Researcher: The target is an HxlR family transcriptional regulator from Actinomycetes: MMVSASTAQPTAEVTPRTCDAELTRAFGFLGKRWTGVLMGTLIQGAAGYAELKRALGISDATLTDRLAELTEAGLVARTVDPGPPVTVSYGLTEDGFALSPALEALVTWARHHLKSEDGK

The starting binder is: SNMAAKILLIMLLFTFAFNDFLQQNPGASDKQLDKFADMMGKALKKQISKKAGKKFAKEAKKVLKKNKDLSDDEAYDKFSEFVLEFFLKLMQ

Modelled complex:
């Protein structure tokens, strides 16, 4: 259930079929629409629901579902400050931050390989 | 060593890029879809090989245009499925 670092670990180099299964599982979770962008946003710090919705331009139904999935996977924690006013924030857990090297590689790759907005 | 991790990152990047494309280009034309596929093929050329990049672009154009009348969620799912299948074959 929980996405671990096994797909990013050197010790995961076994038979091609074992590698295929782990790749399929990792991609099935992290490749779901909005999941990676949401985690990438949370690397910068914890955020409230409205902040995340505005930042992503995502529907309420989808954002709620993705936050629930990430929370159940142990990658995101929901924190309530009783206030007043009561505030709720979502942040990466230690396990969620363990994906930071992969997310940083994605950002670095995108910076060098996707077009600039300057005229393209 | 880290080939599977590299492939996973490329696959995630391509689906993230497609999600952004869907956000920026509602009702995308065949030409816009072709341009997107070519951009990804160029990126793959740099990361893997010219042959892989050309093959990805050719096949992605077919998948994207075939599914252009689907909802964004459905088009995303079809593209993700194609990406997984393509890279699993590439790794064989």
């Amino acid at each position: 259930m929980m996405v671990s670092a096994s797909t990013a670990q050197p010790t995961a180099e076994v038979t091609p079929r074992t590698c295929d299964a782990e790749l399929t599982r990792a991609f099935g979770f992290l490749g779901k629409r909005w999941t990676g962008v949401l985690m990438g946003t949370l690397i910068q710090g914890a955020a409230g629901y409205a902040e995340l919705k505005r930042a992503l331009g995502i529907s309420d139904a989808t954002l709620t579902d993705r936050l629930a999935e990430l929370t159940e996977a142990g990658l995101v924690a929901r924190t309530v400050d009783p206030g007043p006013p009561v505030t709720v924030s979502y942040g990466l857990t230690e396990d969620g931050f363990a994906l930071s090297p992969a997310l940083e590689a994605l950002v670095t790759w995108a910076r060098h390989h996707l077009k600039s907005e300057d005229g393209k | 060593s880290n080939m599977a991790a590299k492939i996973l990152l490329i696959m995630l990047l391509f689906t993230f890029a497609f999600n952004d494309f869907l956000q920026q280009n509602p009702g995308a034309s065949d030409k816009q879809l072709d341009k997107f596929a070519d951009m990804m093929g160029k990126a793959l050329k740099k990361q893997i090989s010219k042959k892989a990049g050309k093959k990805f672009a050719k096949e992605a154009k077919k998948v994207l245009k075939k599914n252009k009348d689907l909802s964004d969620d459905e088009a995303y799912d079809k593209f993700s499925e194609f990406v997984l299948e393509f890279f699993l074959k590439l790794m064989q």

Modeller: Every structure and binding outcome here is a computed prediction, not a measurement.

Researcher: What does N2F+L12Y do? Binder Asn2 has no lasting contact, while Leu12 rests against target Phe27 and Leu30.

Modeller: This mutant is predicted to bind more weakly, so the start remains the running best. Tyr12 reaches target Leu106 and hydrogen-bonds to the Gly36 backbone, but leaves Phe27, perhaps a poor trade. Binder Phe2 finds no partner.

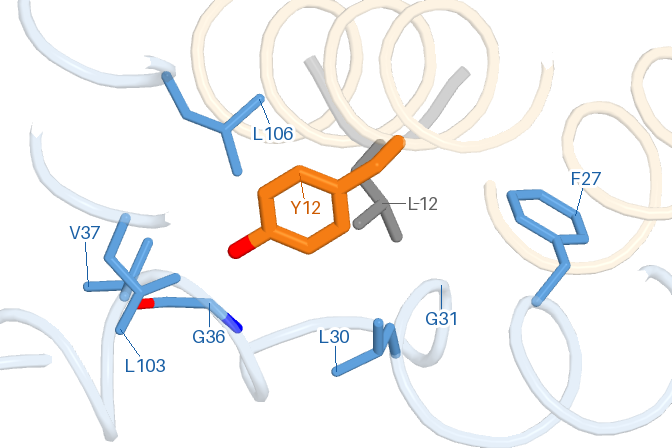
L12Y, with the old side chain gray, the new one orange, and target residues including Phe27, Leu30 and Gly36 blue. Each close-up shows one of several predicted models, with close polar atoms joined by dashes; a bond that most other predictions lack is treated as absent in the text.

Researcher: And L8F+N19F? Leu8 lies against target Leu23, Ala26 and Phe27; Asn19 hydrogen-bonds to target Arg33 and touches Trp34.

Modeller: Predicted binding is greatly reduced, and the binder cannot be placed reliably. Crowding at position 8 and a lost hydrogen bond at 19 are plausible causes.

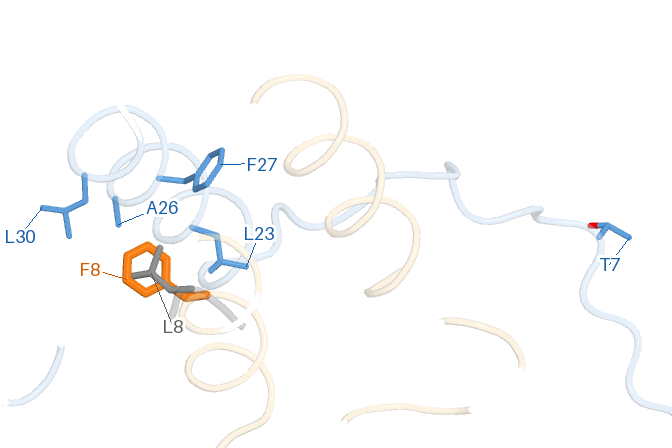
L8F beside target Leu23, Ala26 and Phe27.

Researcher: What about L22Q+Q47T? Leu22 grazes target Arg33, and Gln47 leans on target Trp109.

Modeller: Predicted binding is essentially unchanged, and neither change is kept. Thr47 loses the tryptophan and Gln22 stays peripheral. Binder Gln23 gains a hydrogen bond to target Arg33, which may compensate.

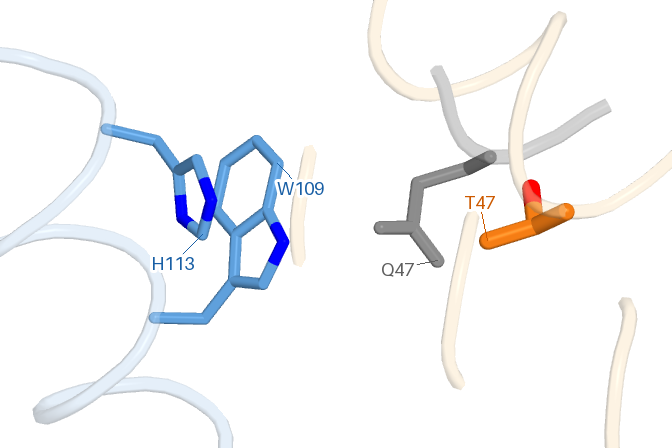
Q47T near target Trp109 and His113.

Researcher: How does A5I+F16Y fare? In the first helix, Ala5 makes no steady contact, and Phe16 only brushes target Val37 and Leu106.

Modeller: It is predicted to bind more tightly and becomes the running best. Tyr16 hydrogen-bonds to the target's Leu30 backbone and nestles against Gly36, Leu103 and Leu106. Binder Lys35 also gains a salt bridge to target Glu117. Since Ile5 stays off the interface, the likelier cause is the hydroxyl anchoring the ring.

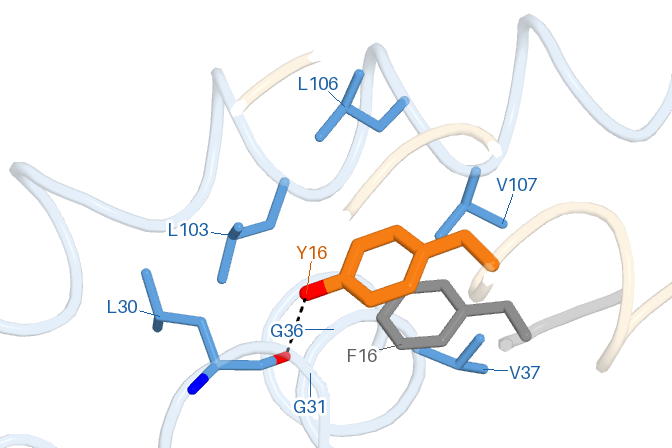
F16Y among target Leu30, Gly36, Leu103 and Leu106.

Researcher: What about D20E+Y76L? Binder Asp20 skims target Ala110 and Arg111. Tyr76, in the fourth helix, hydrogen-bonds to the target's Gly31 backbone and lies along Lys32 and Arg33.

Modeller: The mutant is predicted to bind far more weakly, with no dependable placement. Leucine supplies neither the hydroxyl nor the flat ring, which probably matters more than lengthening a peripheral acid.

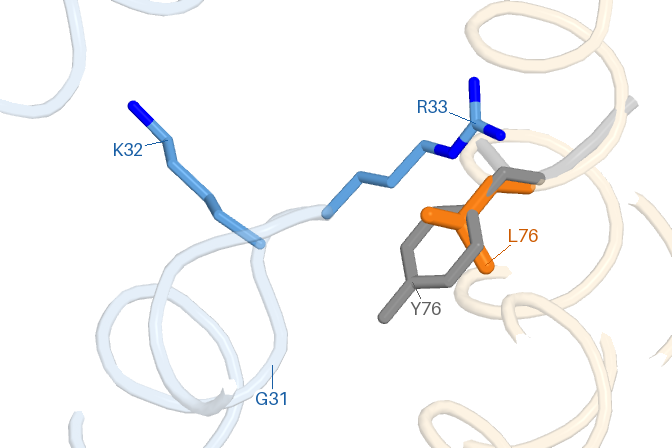
Y76L laid onto the earlier design's pose, near target Gly31, Lys32 and Arg33.

Researcher: And Y16F+F36I? Tyr16 bonds to the target's Leu30 backbone, while binder Phe36 hardly reaches target Leu114.

Modeller: Predicted binding is reduced. Phe16 still meets target Gly36 and Leu106 but cannot make the hydrogen bond, and Ile36 has no stable contact. That supports a role for the hydroxyl, though either change could contribute.

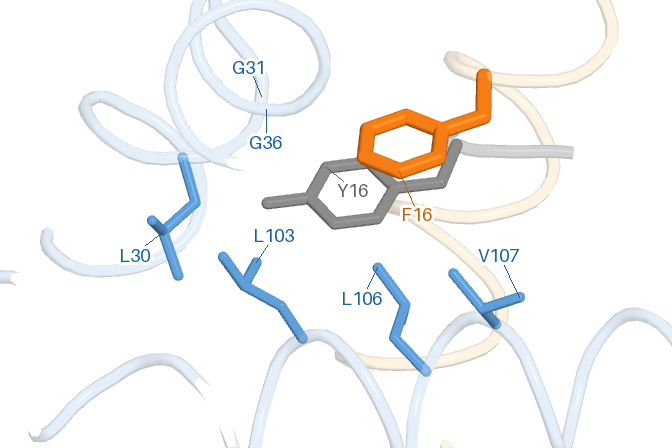
Y16F beside target Leu30, Gly36 and Leu106.

Researcher: What happens with M11Y+L22G? Met11 sits against target Leu23 and Phe27, and Leu22 just reaches target Arg33.

Modeller: There is a large reduction in predicted binding, and no trustworthy complex to inspect. Tyrosine may fit poorly where flexible methionine sits, or glycine may destabilize the first helix.

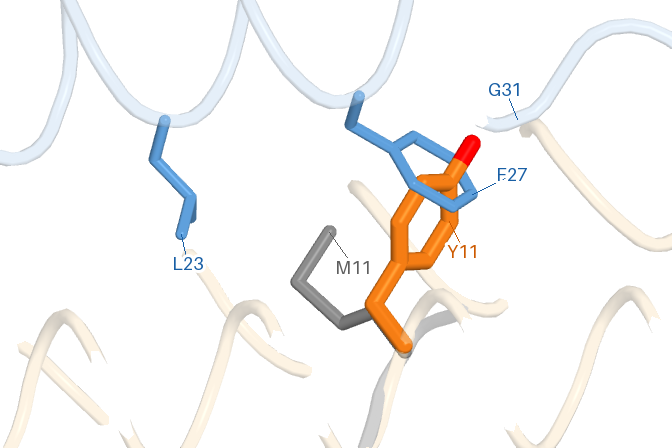
M11Y laid onto the earlier design's pose, near target Leu23 and Phe27.

Researcher: What about N19F alone? Asn19 touches target Arg33 and hydrogen-bonds to it.

Modeller: It is predicted to bind more weakly. Phe19 contacts target Arg33, Trp34 and Val37, but that packing apparently cannot replace the hydrogen bond. The drop is smaller than with L8F+N19F, suggesting L8F does harm too, although the backgrounds differ.

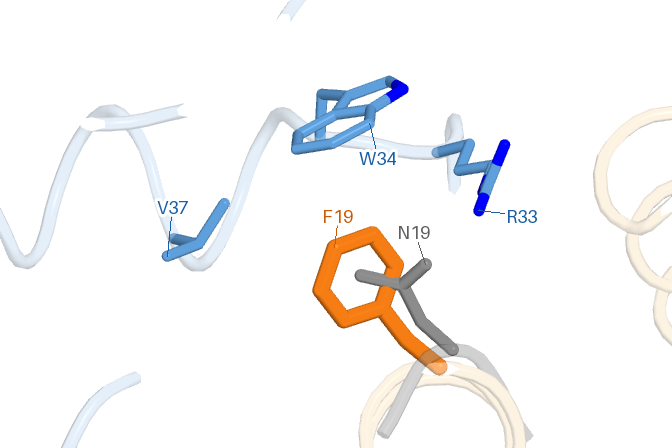
N19F beside target Arg33, Trp34 and Val37.

Researcher: And L12V+Y16L? Leu12 now touches target Phe27, Leu30 and Leu106. Tyr16 has its backbone bond and meets target Gly36, Leu103 and Leu106.

Modeller: Together they reduce predicted binding. Val12 loses target Phe27, and Leu16 keeps only target Gly36. Both side chains seem too short to fill this largely hydrophobic site.

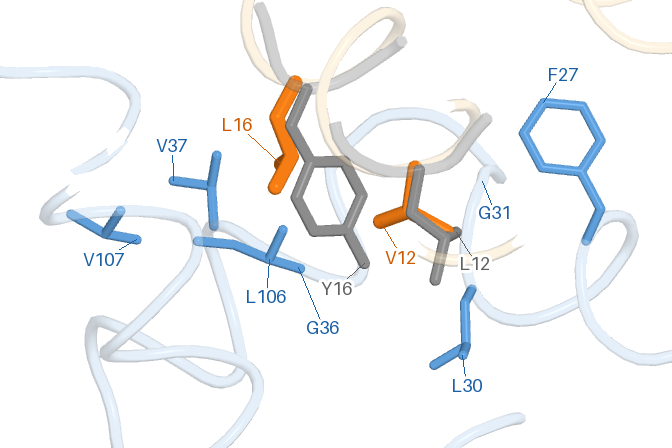
L12V+Y16L among target Phe27, Leu30, Gly36 and Leu106.

Researcher: What does L13A do? Leu13 rests on target Leu106 and Trp109.

Modeller: Predicted binding is improved, so L13A joins A5I+F16Y in the running best. Ala13 keeps only target Trp109, but binder Leu9 and Ile10 now reach that ring too, and Leu9 picks up target Leu106. A small, helix-friendly residue probably lets its neighbours settle closer.

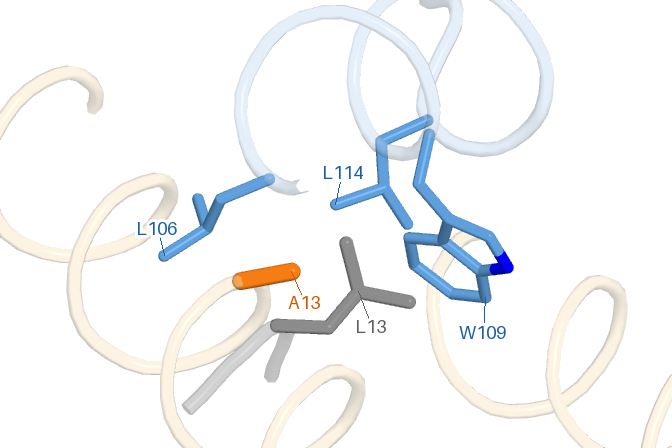
L13A near target Leu106, Trp109 and Leu114.

Researcher: How about M40L+S80H? Met40 grazes target Leu114, and Ser80 touches target Phe27.

Modeller: Predicted binding is about the same, and the running best stands. His80 adds a hydrogen bond to the target's Phe27 backbone and a contact with Gly31, while Leu40 stays marginal. Packing lost elsewhere, on target Trp109, His113 and Leu114, may offset this.

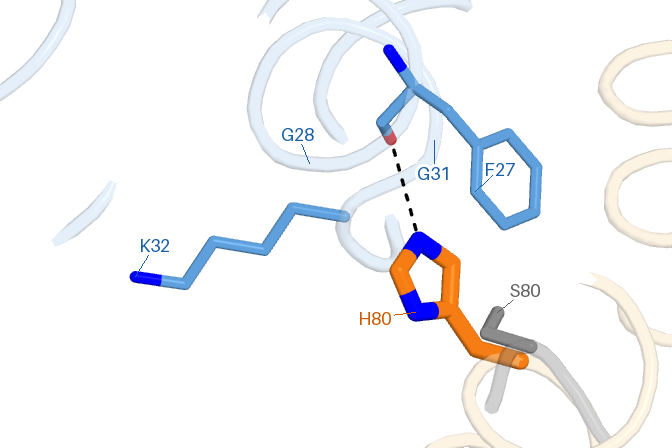
S80H beside target Phe27 and Gly31.

Researcher: And Y16F+N19D? Tyr16 hydrogen-bonds to the target's Leu30 backbone, and Asn19 to target Arg33.

Modeller: This pair is predicted to bind more weakly. Asp19 forms a salt bridge with the arginine, but Phe16 lacks the backbone bond, and binder Leu9, Ile10 and Phe14 come off target Trp109. The missing hydroxyl is again a suspect; the aspartate's own effect is unresolved.

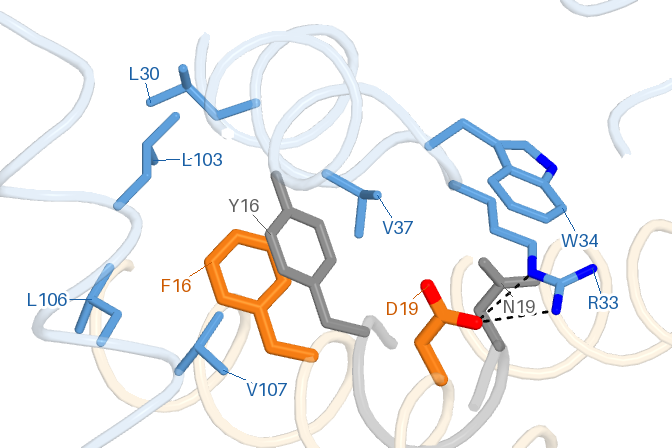
Y16F+N19D near target Leu30, Arg33 and Leu106.

Researcher: What about L8W+Y76E? Leu8 touches target Ala26 and Phe27, and Tyr76 engages target Gly31, Lys32 and Arg33.

Modeller: Predicted binding is sharply reduced, leaving the binder's position uncertain. Tryptophan may be too bulky, and glutamate, despite the positive target residues nearby, may be no substitute for tyrosine's ring and hydroxyl.

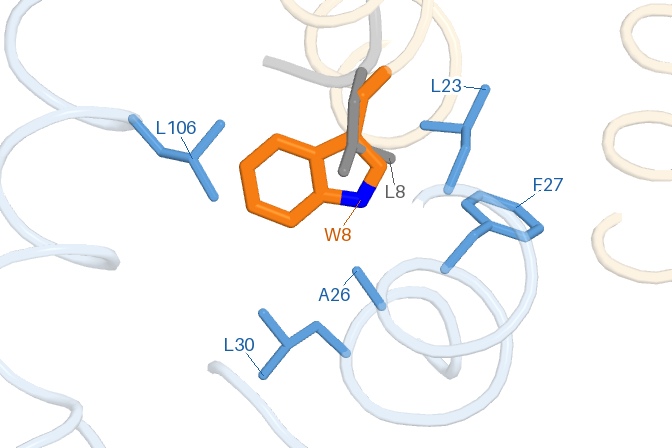
L8W beside target Leu23, Ala26 and Phe27.

Researcher: And M40L by itself? Met40, in the second helix, has only that glancing contact with target Leu114.

Modeller: It leaves predicted binding effectively unchanged and is not kept. Leu40 is just as marginal, so either hydrophobic residue seems acceptable. The similar result for M40L+S80H implies that the histidine adds little despite its hydrogen bond.

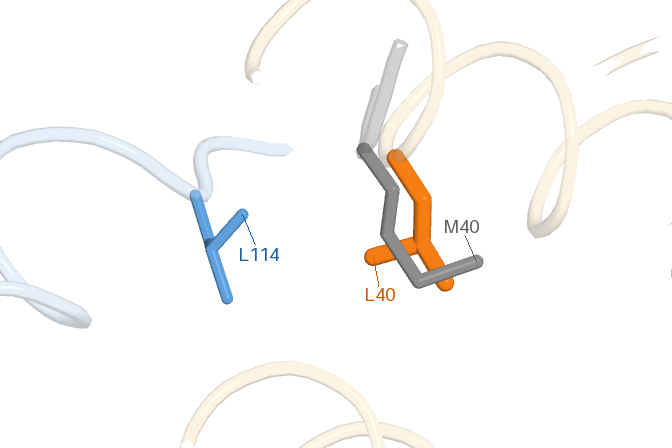
M40L near target Leu114.

Researcher: How does I5A+T15V fare? Ile5 has no regular partner, and Thr15 lies against target Phe27.

Modeller: The mutant is predicted to bind more tightly and becomes the running best. Ala5 stays off the target and Val15 meets the same ring, so the contacts do not explain the gain. Replacing threonine's hydroxyl with a methyl may suit that nonpolar surface, but neither change is isolated.

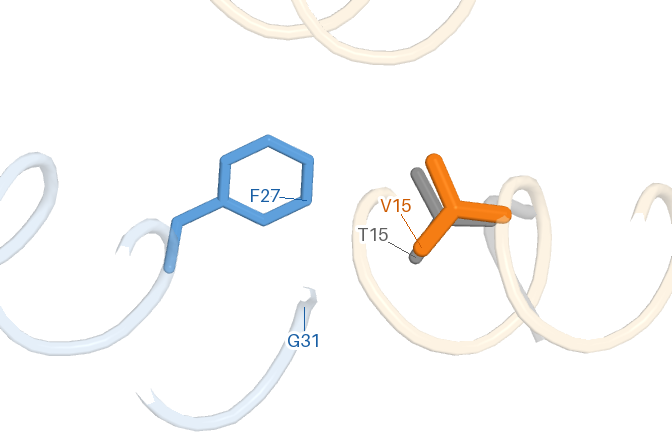
T15V beside target Phe27 and Gly31.

Researcher: What about A43I+M91E? Ala43 touches target His113, and Met91 brushes target Cys19, Asp20 and Leu23.

Modeller: Here predicted binding is reduced. Ile43 reaches target Trp109, His113 and Leu114. Glu91 makes a backbone hydrogen bond with target Arg17 but sits near the target's negative Asp20. Repulsion may be responsible, or the isoleucine may displace binder Phe14 and Met39, which both lose contacts.

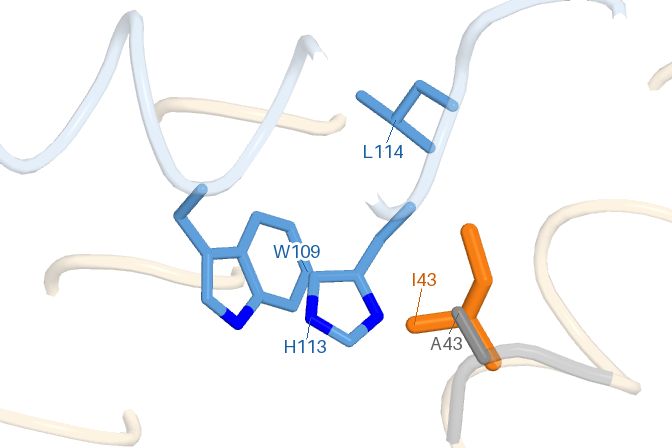
A43I among target Trp109, His113 and Leu114.

Researcher: Which design comes out best overall?

Modeller: The one carrying L13A+T15V+F16Y, with position 5 back to alanine. It is predicted to bind far more tightly than the start, with a confidently modelled interface: SNMAAKILLIMLAFVYAFNDFLQQNPGASDKQLDKFADMMGKALKKQISKKAGKKFAKEAKKVLKKNKDLSDDEAYDKFSEFVLEFFLKLMQ

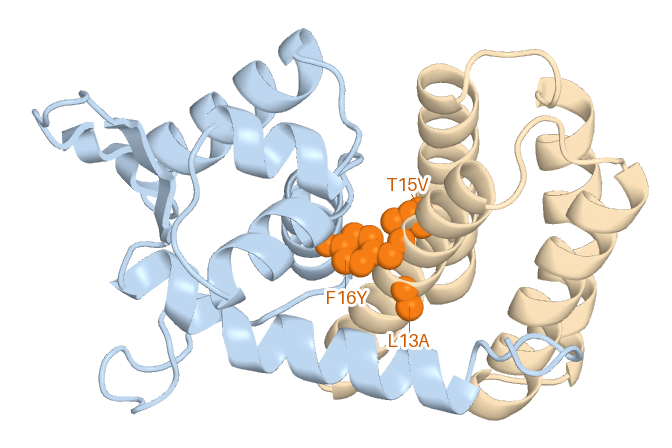
The final complex, with the target pale blue, the binder pale orange and side chains that differ from the start as orange spheres.

Researcher: What does this target want from a binder?

Modeller: The predictions favor a closely fitting hydrophobic face on the first helix. Binder Leu8, Met11, Leu12 and Val15 gather around target Phe27, joined by Ser80, Val83 and Leu84 from the binder's fourth helix. A small residue at 13 appears to help binder Leu9 and Ile10 reach target Trp109, while the second helix covers target His113 to Lys115.

They also favor specific polar anchors: tyrosines at 16 and 76 bonding to the target backbone at Leu30 and Gly31, and binder Asn19, Gln23 and Asp73 around target Arg33.

They disfavor phenylalanine at 19. Less certainly, because the changes come in pairs, they disfavor aromatic bulk at 8, 11 or 12, a shorter residue at 12, replacing either anchoring tyrosine, and a negative charge near target Asp20.